User: What surface does this minibinder cover on its target, a DUF2087 domain-containing protein from Frigidibacter?

Target: MLDKTITNALLALRAQIIRENLDGLEHVNALLIQRGIDPAAQHVRRKIPVDSCKQREVKMIVLEALRGGAKRPAEIGAHFIACKPEVAPDRAMLRVYRAIYKMRDGGAVVKDGGAWRLAQ

Starting binder: SEELLALIREFKPRFEELLEAGNQDGGVELVRSFKSEVEALKENAEDPNLYEDMANMLGFMAEEIESASSDEEVTQAMRILIQTLDDYEAENQ

Computed backbone of the complex, before any changes:
């Protein structure tokens, strides 16, 4: 049986997901746990942010905050913190600014004075 | 990249000094100066993509600082910038 080979492939995939901030970490962790391997005991060279909020989740929260109209970054951050109280406030604000940057680049939001609004 | 880390180590203390001194007015110019230095590295790089995201993020942060409506908003944007640089250093040694 190639059980050790499969386990090593899952560990390598997990490391890649963490390094590259990809989707699927929860599924790989579940597979490792099913095989008796504690994902929390695995060391990955790259420092992992304390929060576990996925980038897609952050974008959805920002979109929700803006559905009521233009919002300043601090207002969007307050909404994000309400949705994700486990995230430290300074990390929440970093995630919000990064999400706005990417969403502006993609055309989903536009700047309206010092605030941000949905482009449509 | 060793060159970008060197620039970060040069500029980050200058941002920290502005923030500690409460000097709200110098931030935009310092960010744009830093962005210019990153763009100079990009033009000479074998892989310009290593610098492109940083240069674009610095441009974005300069706009956020410039459009801020209060000293508190400038301070927040500058703290976010410093934290971004801290994260880069931590990830790249």
């Amino acid at each position: 049986m190639l059980d050790k080979t499969i386990t090593n492939a899952l560990l390598a995939l997990r490391a890649q997901i963490i390094r590259e901030n990809l989707d699927g970490l929860e599924h790989v962790n579940a597979l490792l746990i099913q095989r008796g391997i504690d994902p929390a005991a695995q060391h990955v060279r790259r420092k992992i942010p304390v929060d576990s909020c996925k980038q897609r989740e952050v974008k959805m929260i920002v979109l929700e905050a803006l559905r009521g109209g233009a919002k300043r970054p601090a207002e969007i951050g307050a909404h994000f913190i309400a949705c994700k109280p486990e995230v430290a406030p300074d990390r929440a604000m970093l995630r919000v600014y990064r999400a706005i940057y990417k969403m502006r680049d993609g055309g989903a939001v536009v700047k309206d004075g010092g605030a941000w609004r949905l482009a449509q | 990249s060793e060159e970008l880390l060197a620039l970060i180590r040069e500029f980050k203390p200058r941002f920290e000094e502005l923030l500690e001194a409460g000097n709200q007015d110098g931030g935009v110019e310092l960010v744009r100066s830093f962005k210019s230095e990153v763009e100079a590295l990009k033009e000479n790089a074998e892989d310009p993509n290593l610098y492109e995201d940083m240069a674009n993020m610095l441009g974005f942060m300069a706009e956020e600082i410039e459009s801020a409506s209060s000293d508190e908003e400038v301070t927040q944007a500058m703290r976010i910038l410093i934290q971004t640089l801290d994260d880069y250093e931590a990830e790249n040694q």

Model: Mainly a helical face bearing Met93, Leu94, Tyr97, Ile100 and Tyr101, plus Trp116 on a strand. Around it lie the target's positively charged Arg72, Arg91, Arg104 and Lys111. The binder meets it with helices 3 and 4. All structures and outcomes here are computed, and none has been checked by experiment.

User: The first round swaps Ile80Leu in the binder. Would you keep it or drop it?

Model: Drop it; predicted binding suffers badly. Ile80, on helix 4, rests against the target's Met93, Leu94 and Tyr97. With leucine, no reliable complex emerges. Both are equally greasy, so shape probably matters here.

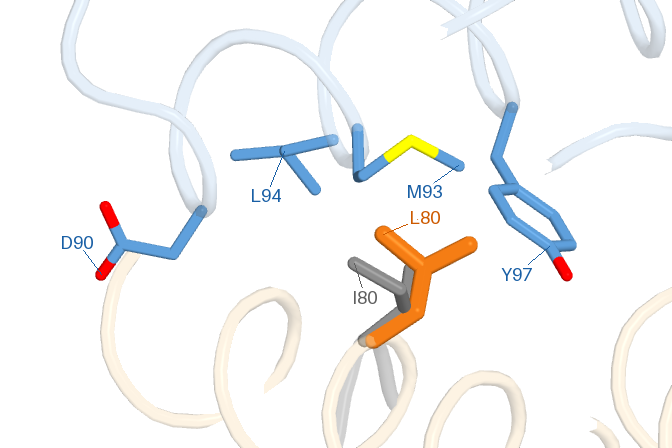
Ile80Leu near target Asp90, Met93, Leu94 and Tyr97, with the old side chain gray, the new one orange and target residues blue. In every panel, a dashed line is a polar contact in that particular model; the description keeps to bonds found in a majority of the models.

User: Would Glu64Met be preferred over the reference, our best design so far?

Model: No, the reference is predicted to bind far better. Glu64, on helix 3, lies against the target's Tyr97 and Trp116 and forms a salt bridge with Lys111. Methionine yields no convincing pose, perhaps because it lacks a polar tip.

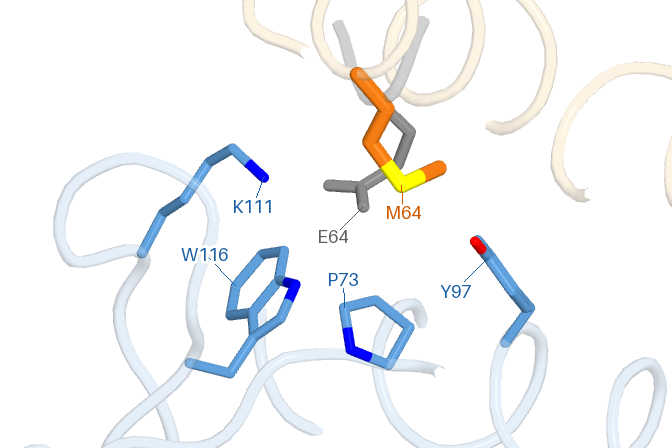
Glu64Met with target Pro73, Tyr97, Lys111 and Trp116.

User: Is Met57Phe tolerated without loss of affinity?

Model: Yes, and predicted affinity rises sharply, making this the reference. Both side chains reach from helix 3 to the target's Tyr101, but a rigid ring plausibly suits that aromatic partner better. The binder also shifts: its Phe60 meets Arg104, its Glu16 pairs with Arg45 and its Arg79 with Asp90, while its Asp87 releases Arg91.

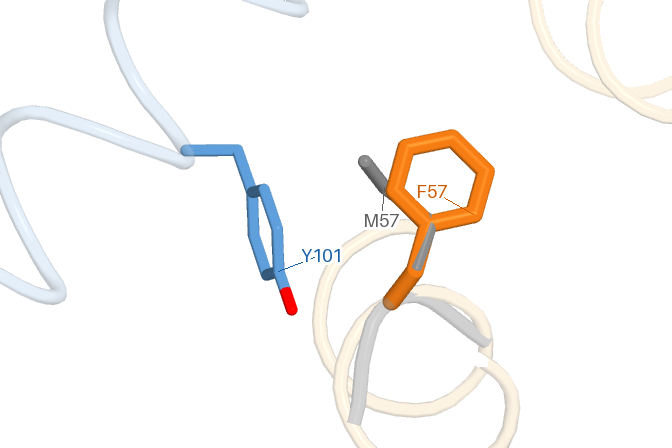
Met57Phe beside target Tyr101.

User: Keep or drop Glu73Phe with Ile80Val?

Model: Drop them; modelled binding is much worse, with no dependable pose. Phenylalanine cannot replace the salt bridge from Glu73, on helix 4, to the target's Arg72, and valine trims the side chain facing Met93, Leu94 and Tyr97. Either could be responsible.

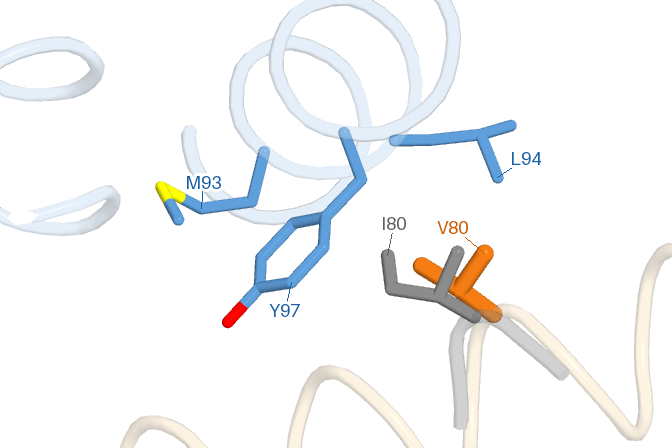
Ile80Val with target Met93, Leu94 and Tyr97.

User: Would Ser67Trp with Gln83Val be preferred?

Model: No, the reference is expected to bind better. At the end of helix 3, tryptophan retains the backbone hydrogen bond to the target's Arg72 and covers Lys111, Gly113 and Gly114, but forfeits serine's hydrogen bond to Lys111. On helix 4, Gln83 contacts the target's Ile48 and Leu94, whereas valine only grazes Asp90, Arg91 and Leu94. The binder moves, losing its Arg45 contacts and a hydrogen bond to Arg98.

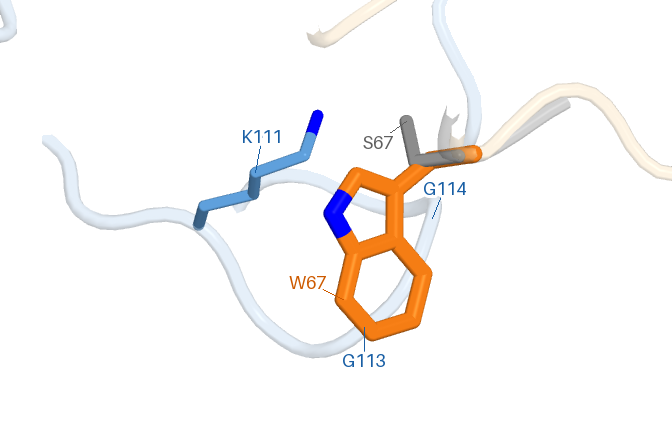
Ser67Trp with target Lys111, Gly113 and Gly114.

User: Are Phe60Trp and Glu63Trp tolerated together?

Model: No, much of the predicted affinity is lost. Phe60, on helix 3, nestles among the target's Tyr97, Ile100, Tyr101, Arg104 and Trp116, while Glu63 hardly engages. The variant docks differently: Trp60 meets Leu94, Tyr97, Arg98 and Tyr101, and Trp63 meets Ile48, Leu94 and Arg98. The added bulk may not fit the original arrangement.

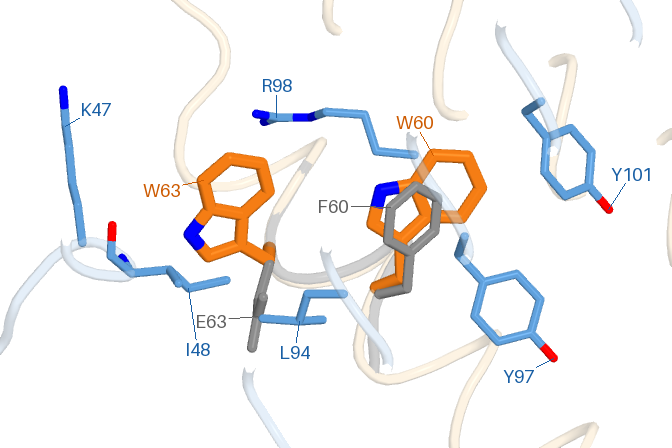
Phe60Trp and Glu63Trp with target Ile48, Leu94, Tyr97, Arg98 and Tyr101.

User: Would you keep Glu73Trp with Arg79Lys?

Model: Drop them; predicted binding falls steeply and no trustworthy pose remains. Arg79, on helix 4, pairs with the target's Asp90 while sitting near the like-charged Arg46. Lysine preserves that positive charge, whereas tryptophan removes the charge Glu73 offers Arg72. I suspect the latter, though neither swap is tested alone.

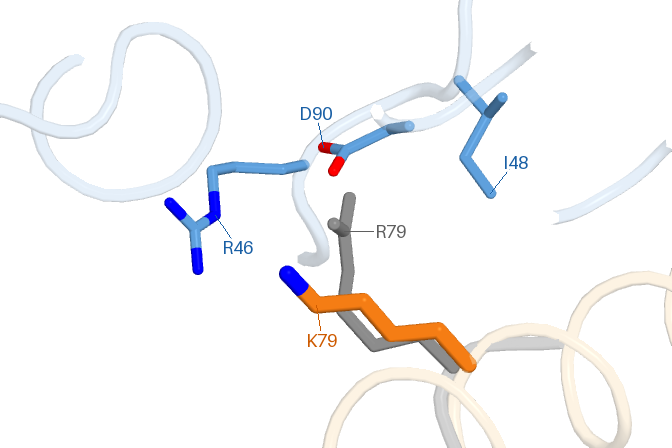
Arg79Lys with target Arg46, Ile48 and Asp90.

User: Would Gln83Leu be preferred over the reference?

Model: Yes, it is predicted to bind better and takes over as the reference. Glutamine touches the target's Ile48 and Leu94; leucine settles against Asp90, Arg91 and Leu94, probably reaching nonpolar surface that the shorter valine only skims. As the pose adjusts, the binder's Asp53 and Phe57 engage Arg98, while its Thr84 loses a hydrogen bond there and the Arg45 contacts disappear.

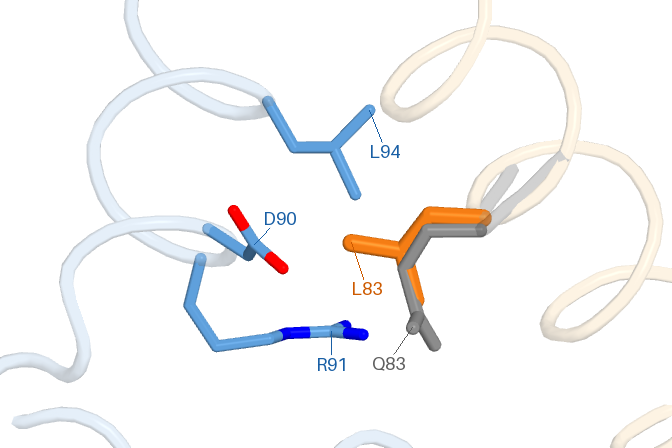
Gln83Leu with target Asp90, Arg91 and Leu94.

User: Is Ile80Ala with Thr84His tolerated?

Model: Yes, and computed affinity even improves, so both enter the reference. Alanine gives up the target's Asp90 but still touches Met93, Leu94 and Tyr97. One turn along, where threonine barely reaches Leu94, histidine leans on it and hydrogen-bonds to Arg98. The binder's Ala77 now meets Tyr97, though salt bridges from its Asp53 and Glu63 vanish. A smaller residue 80 may let helix 4 settle, but the credit belongs to the pair.

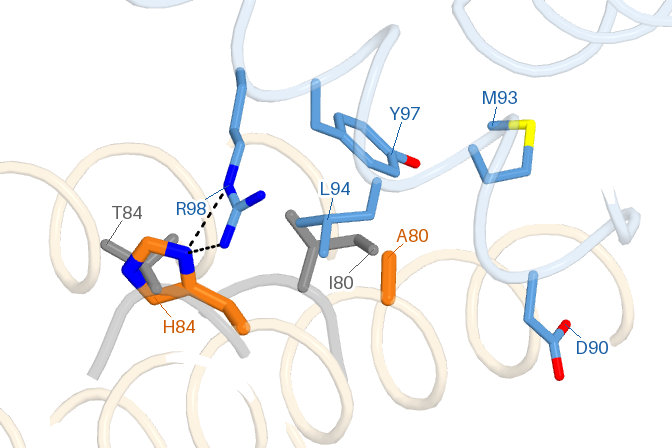
Ile80Ala and Thr84His with target Asp90, Met93, Leu94, Tyr97 and Arg98.

User: Keep or drop Glu64Leu with Ala80Glu?

Model: Drop them; predicted binding suffers greatly. In the reference, Glu64 adds a hydrogen bond to the target's Trp116 to its earlier contacts, while Leu64 holds nothing steadily. The binder adopts another pose, with Glu80 beside Tyr101 and paired with Arg104. Losing a polar anchor and putting charge on a greasy patch could both contribute.

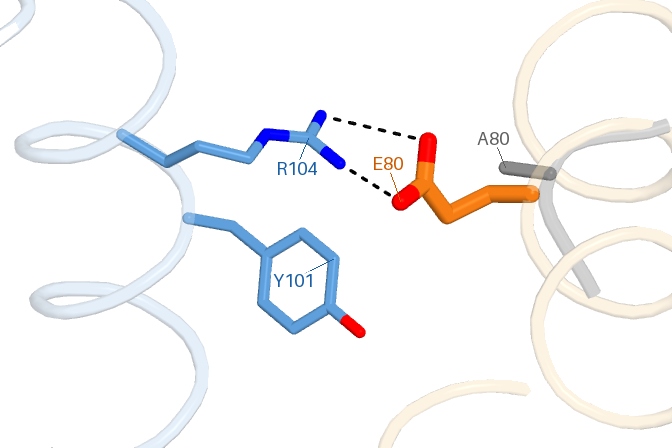
Ala80Glu with target Tyr101 and Arg104.

User: Would Gly22Ala with Asp71Lys be preferred?

Model: No; neither design is predicted to bind appreciably better, so the reference stays. Binder positions 22, in a loop, and 71, on helix 4, make no lasting target contact before or after.

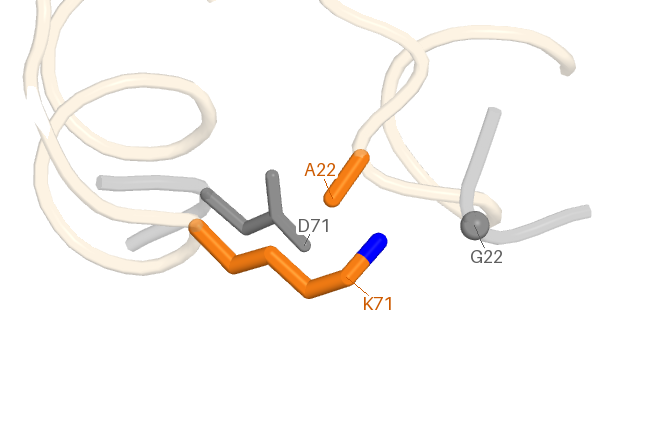
Gly22Ala and Asp71Lys, with no target residue close enough to draw.

User: Is Gln76Met tolerated?

Model: Yes, with predicted affinity about unchanged, and the reference stands. Gln76, on helix 4, brushes the target's Ala74 and Met93. Methionine sits more fully against Ala74, but the binder's Glu73 loses that contact, which looks like an even trade.

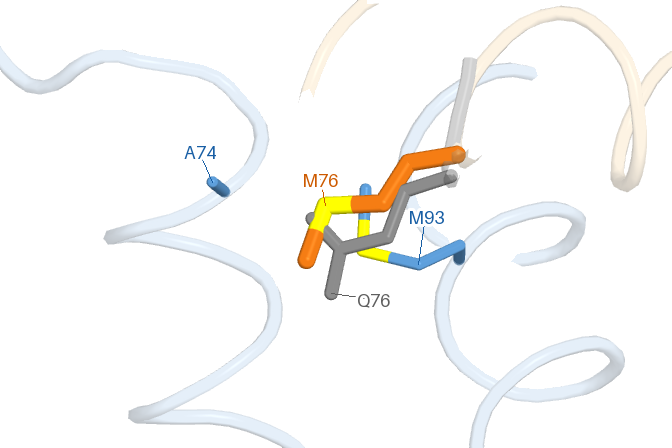
Gln76Met with target Ala74 and Met93.

User: Would you keep Phe57Ile with Ala68Phe?

Model: Drop them; modelled binding weakens. Phe57 spans the target's Arg98 and Tyr101, whereas isoleucine reaches only Tyr101. In the binder's loop, Ala68 scarcely touches Arg72, and phenylalanine finds Pro73 and Tyr97. However, the pose shifts, the binder's Ser67 and Ser69 lose their hydrogen bonds to Arg72, and its Glu64 leaves Tyr97. The new packing apparently cannot compensate.

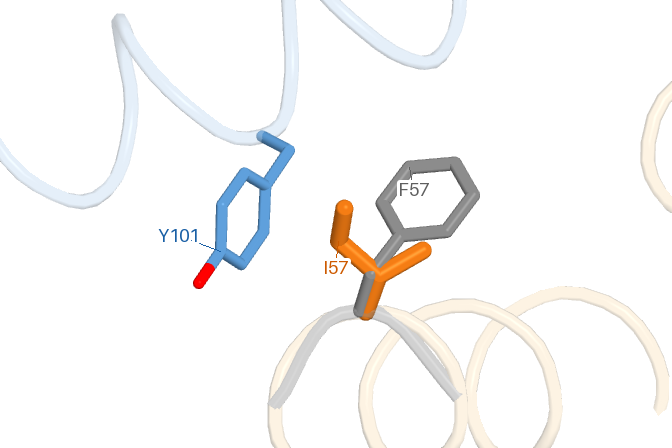
Phe57Ile beside target Tyr101.

User: Would Glu63Arg be preferred?

Model: No; the two are expected to bind about equally, so the reference remains. Glu63 only skims the target's Lys111. Arginine puts positive charge near Arg104 at no evident cost, perhaps because this edge of helix 3 is open to water.

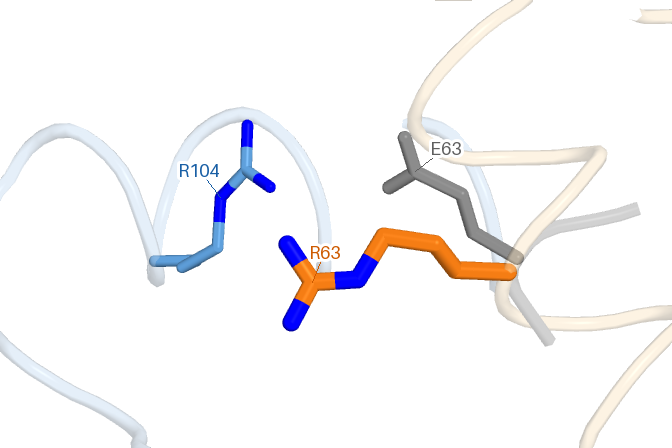
Glu63Arg beside target Arg104.

User: Is Glu64Gln tolerated?

Model: Yes, predicted affinity holds about level, leaving the reference in place. Glutamine loses the salt bridge to the target's Lys111 but retains the packing against Tyr97 and Trp116 and the hydrogen bond to Trp116. The binder's Glu63 also regains Arg104. Given methionine's result, polarity seems to matter more than charge here.

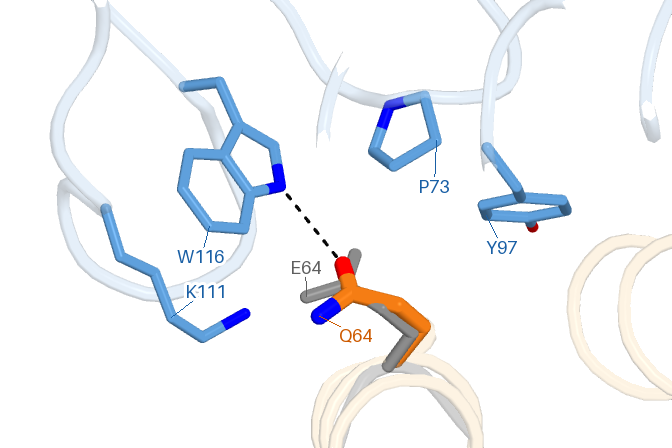
Glu64Gln with target Pro73, Tyr97, Lys111 and Trp116.

User: Keep or drop Glu63Met?

Model: Either way; predicted binding hardly moves, so the reference keeps glutamate. Methionine turns a glancing touch on the target's Lys111 into packing against Lys111 and Trp116. Elsewhere, the binder's Gln76 gains Met93 and its Leu83 gains Leu94, while its Ala80 loses Met93. The extra contacts bring no clear benefit.

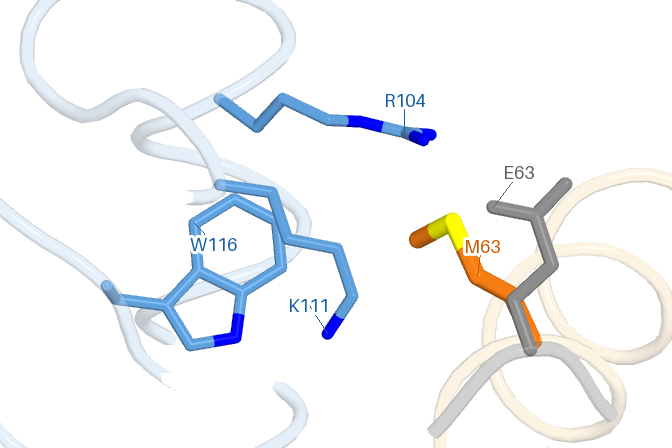
Glu63Met with target Arg104, Lys111 and Trp116.

User: Which design comes out best overall?

Model: The one carrying Met57Phe, Ile80Ala, Gln83Leu and Thr84His. It is predicted to bind far better than the start, with a confidently modelled interface.

Final binder: SEELLALIREFKPRFEELLEAGNQDGGVELVRSFKSEVEALKENAEDPNLYEDMANFLGFMAEEIESASSDEEVTQAMRALILHLDDYEAENQ

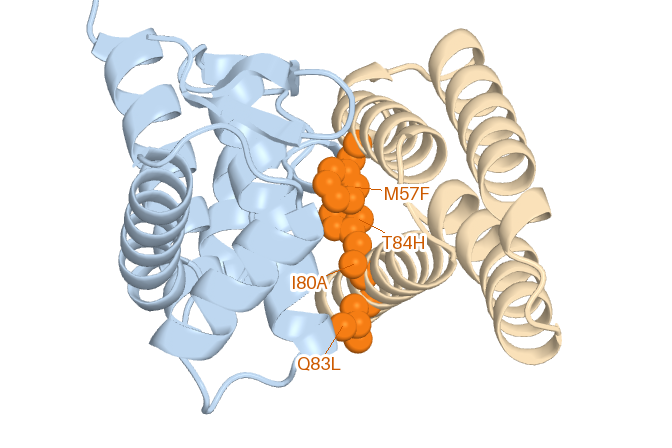
The whole final complex, with the target pale blue, the binder pale orange and side chains that differ from the start as orange spheres.

User: What does this target want from a binder?

Model: The predictions favor an aromatic center with polar anchors around it. On binder helix 3, Phe57 covers the target's Tyr101 and Arg98, and Phe60 fits among Tyr97, Ile100, Tyr101 and Trp116. Position 64 appears to need a polar tip, glutamate or glutamine, beside Trp116.

On helix 4, they favor leucine at 83 near the target's Asp90, and small Ala80 combined with His84 over Leu94, the histidine bonding to Arg98. In the model, the binder's Ser67, Ser69 and Glu73 hold Arg72, and its Asp87 pairs with Arg91 and Arg98. Positions 22, 63, 71 and 76 accept the swaps tried without clear gain.

Avoid leucine at 80 and methionine at 64. Be wary, too, of glutamate at 80, tryptophan at 60 and large rings at 67, 68 or 73, though that evidence comes only from paired swaps.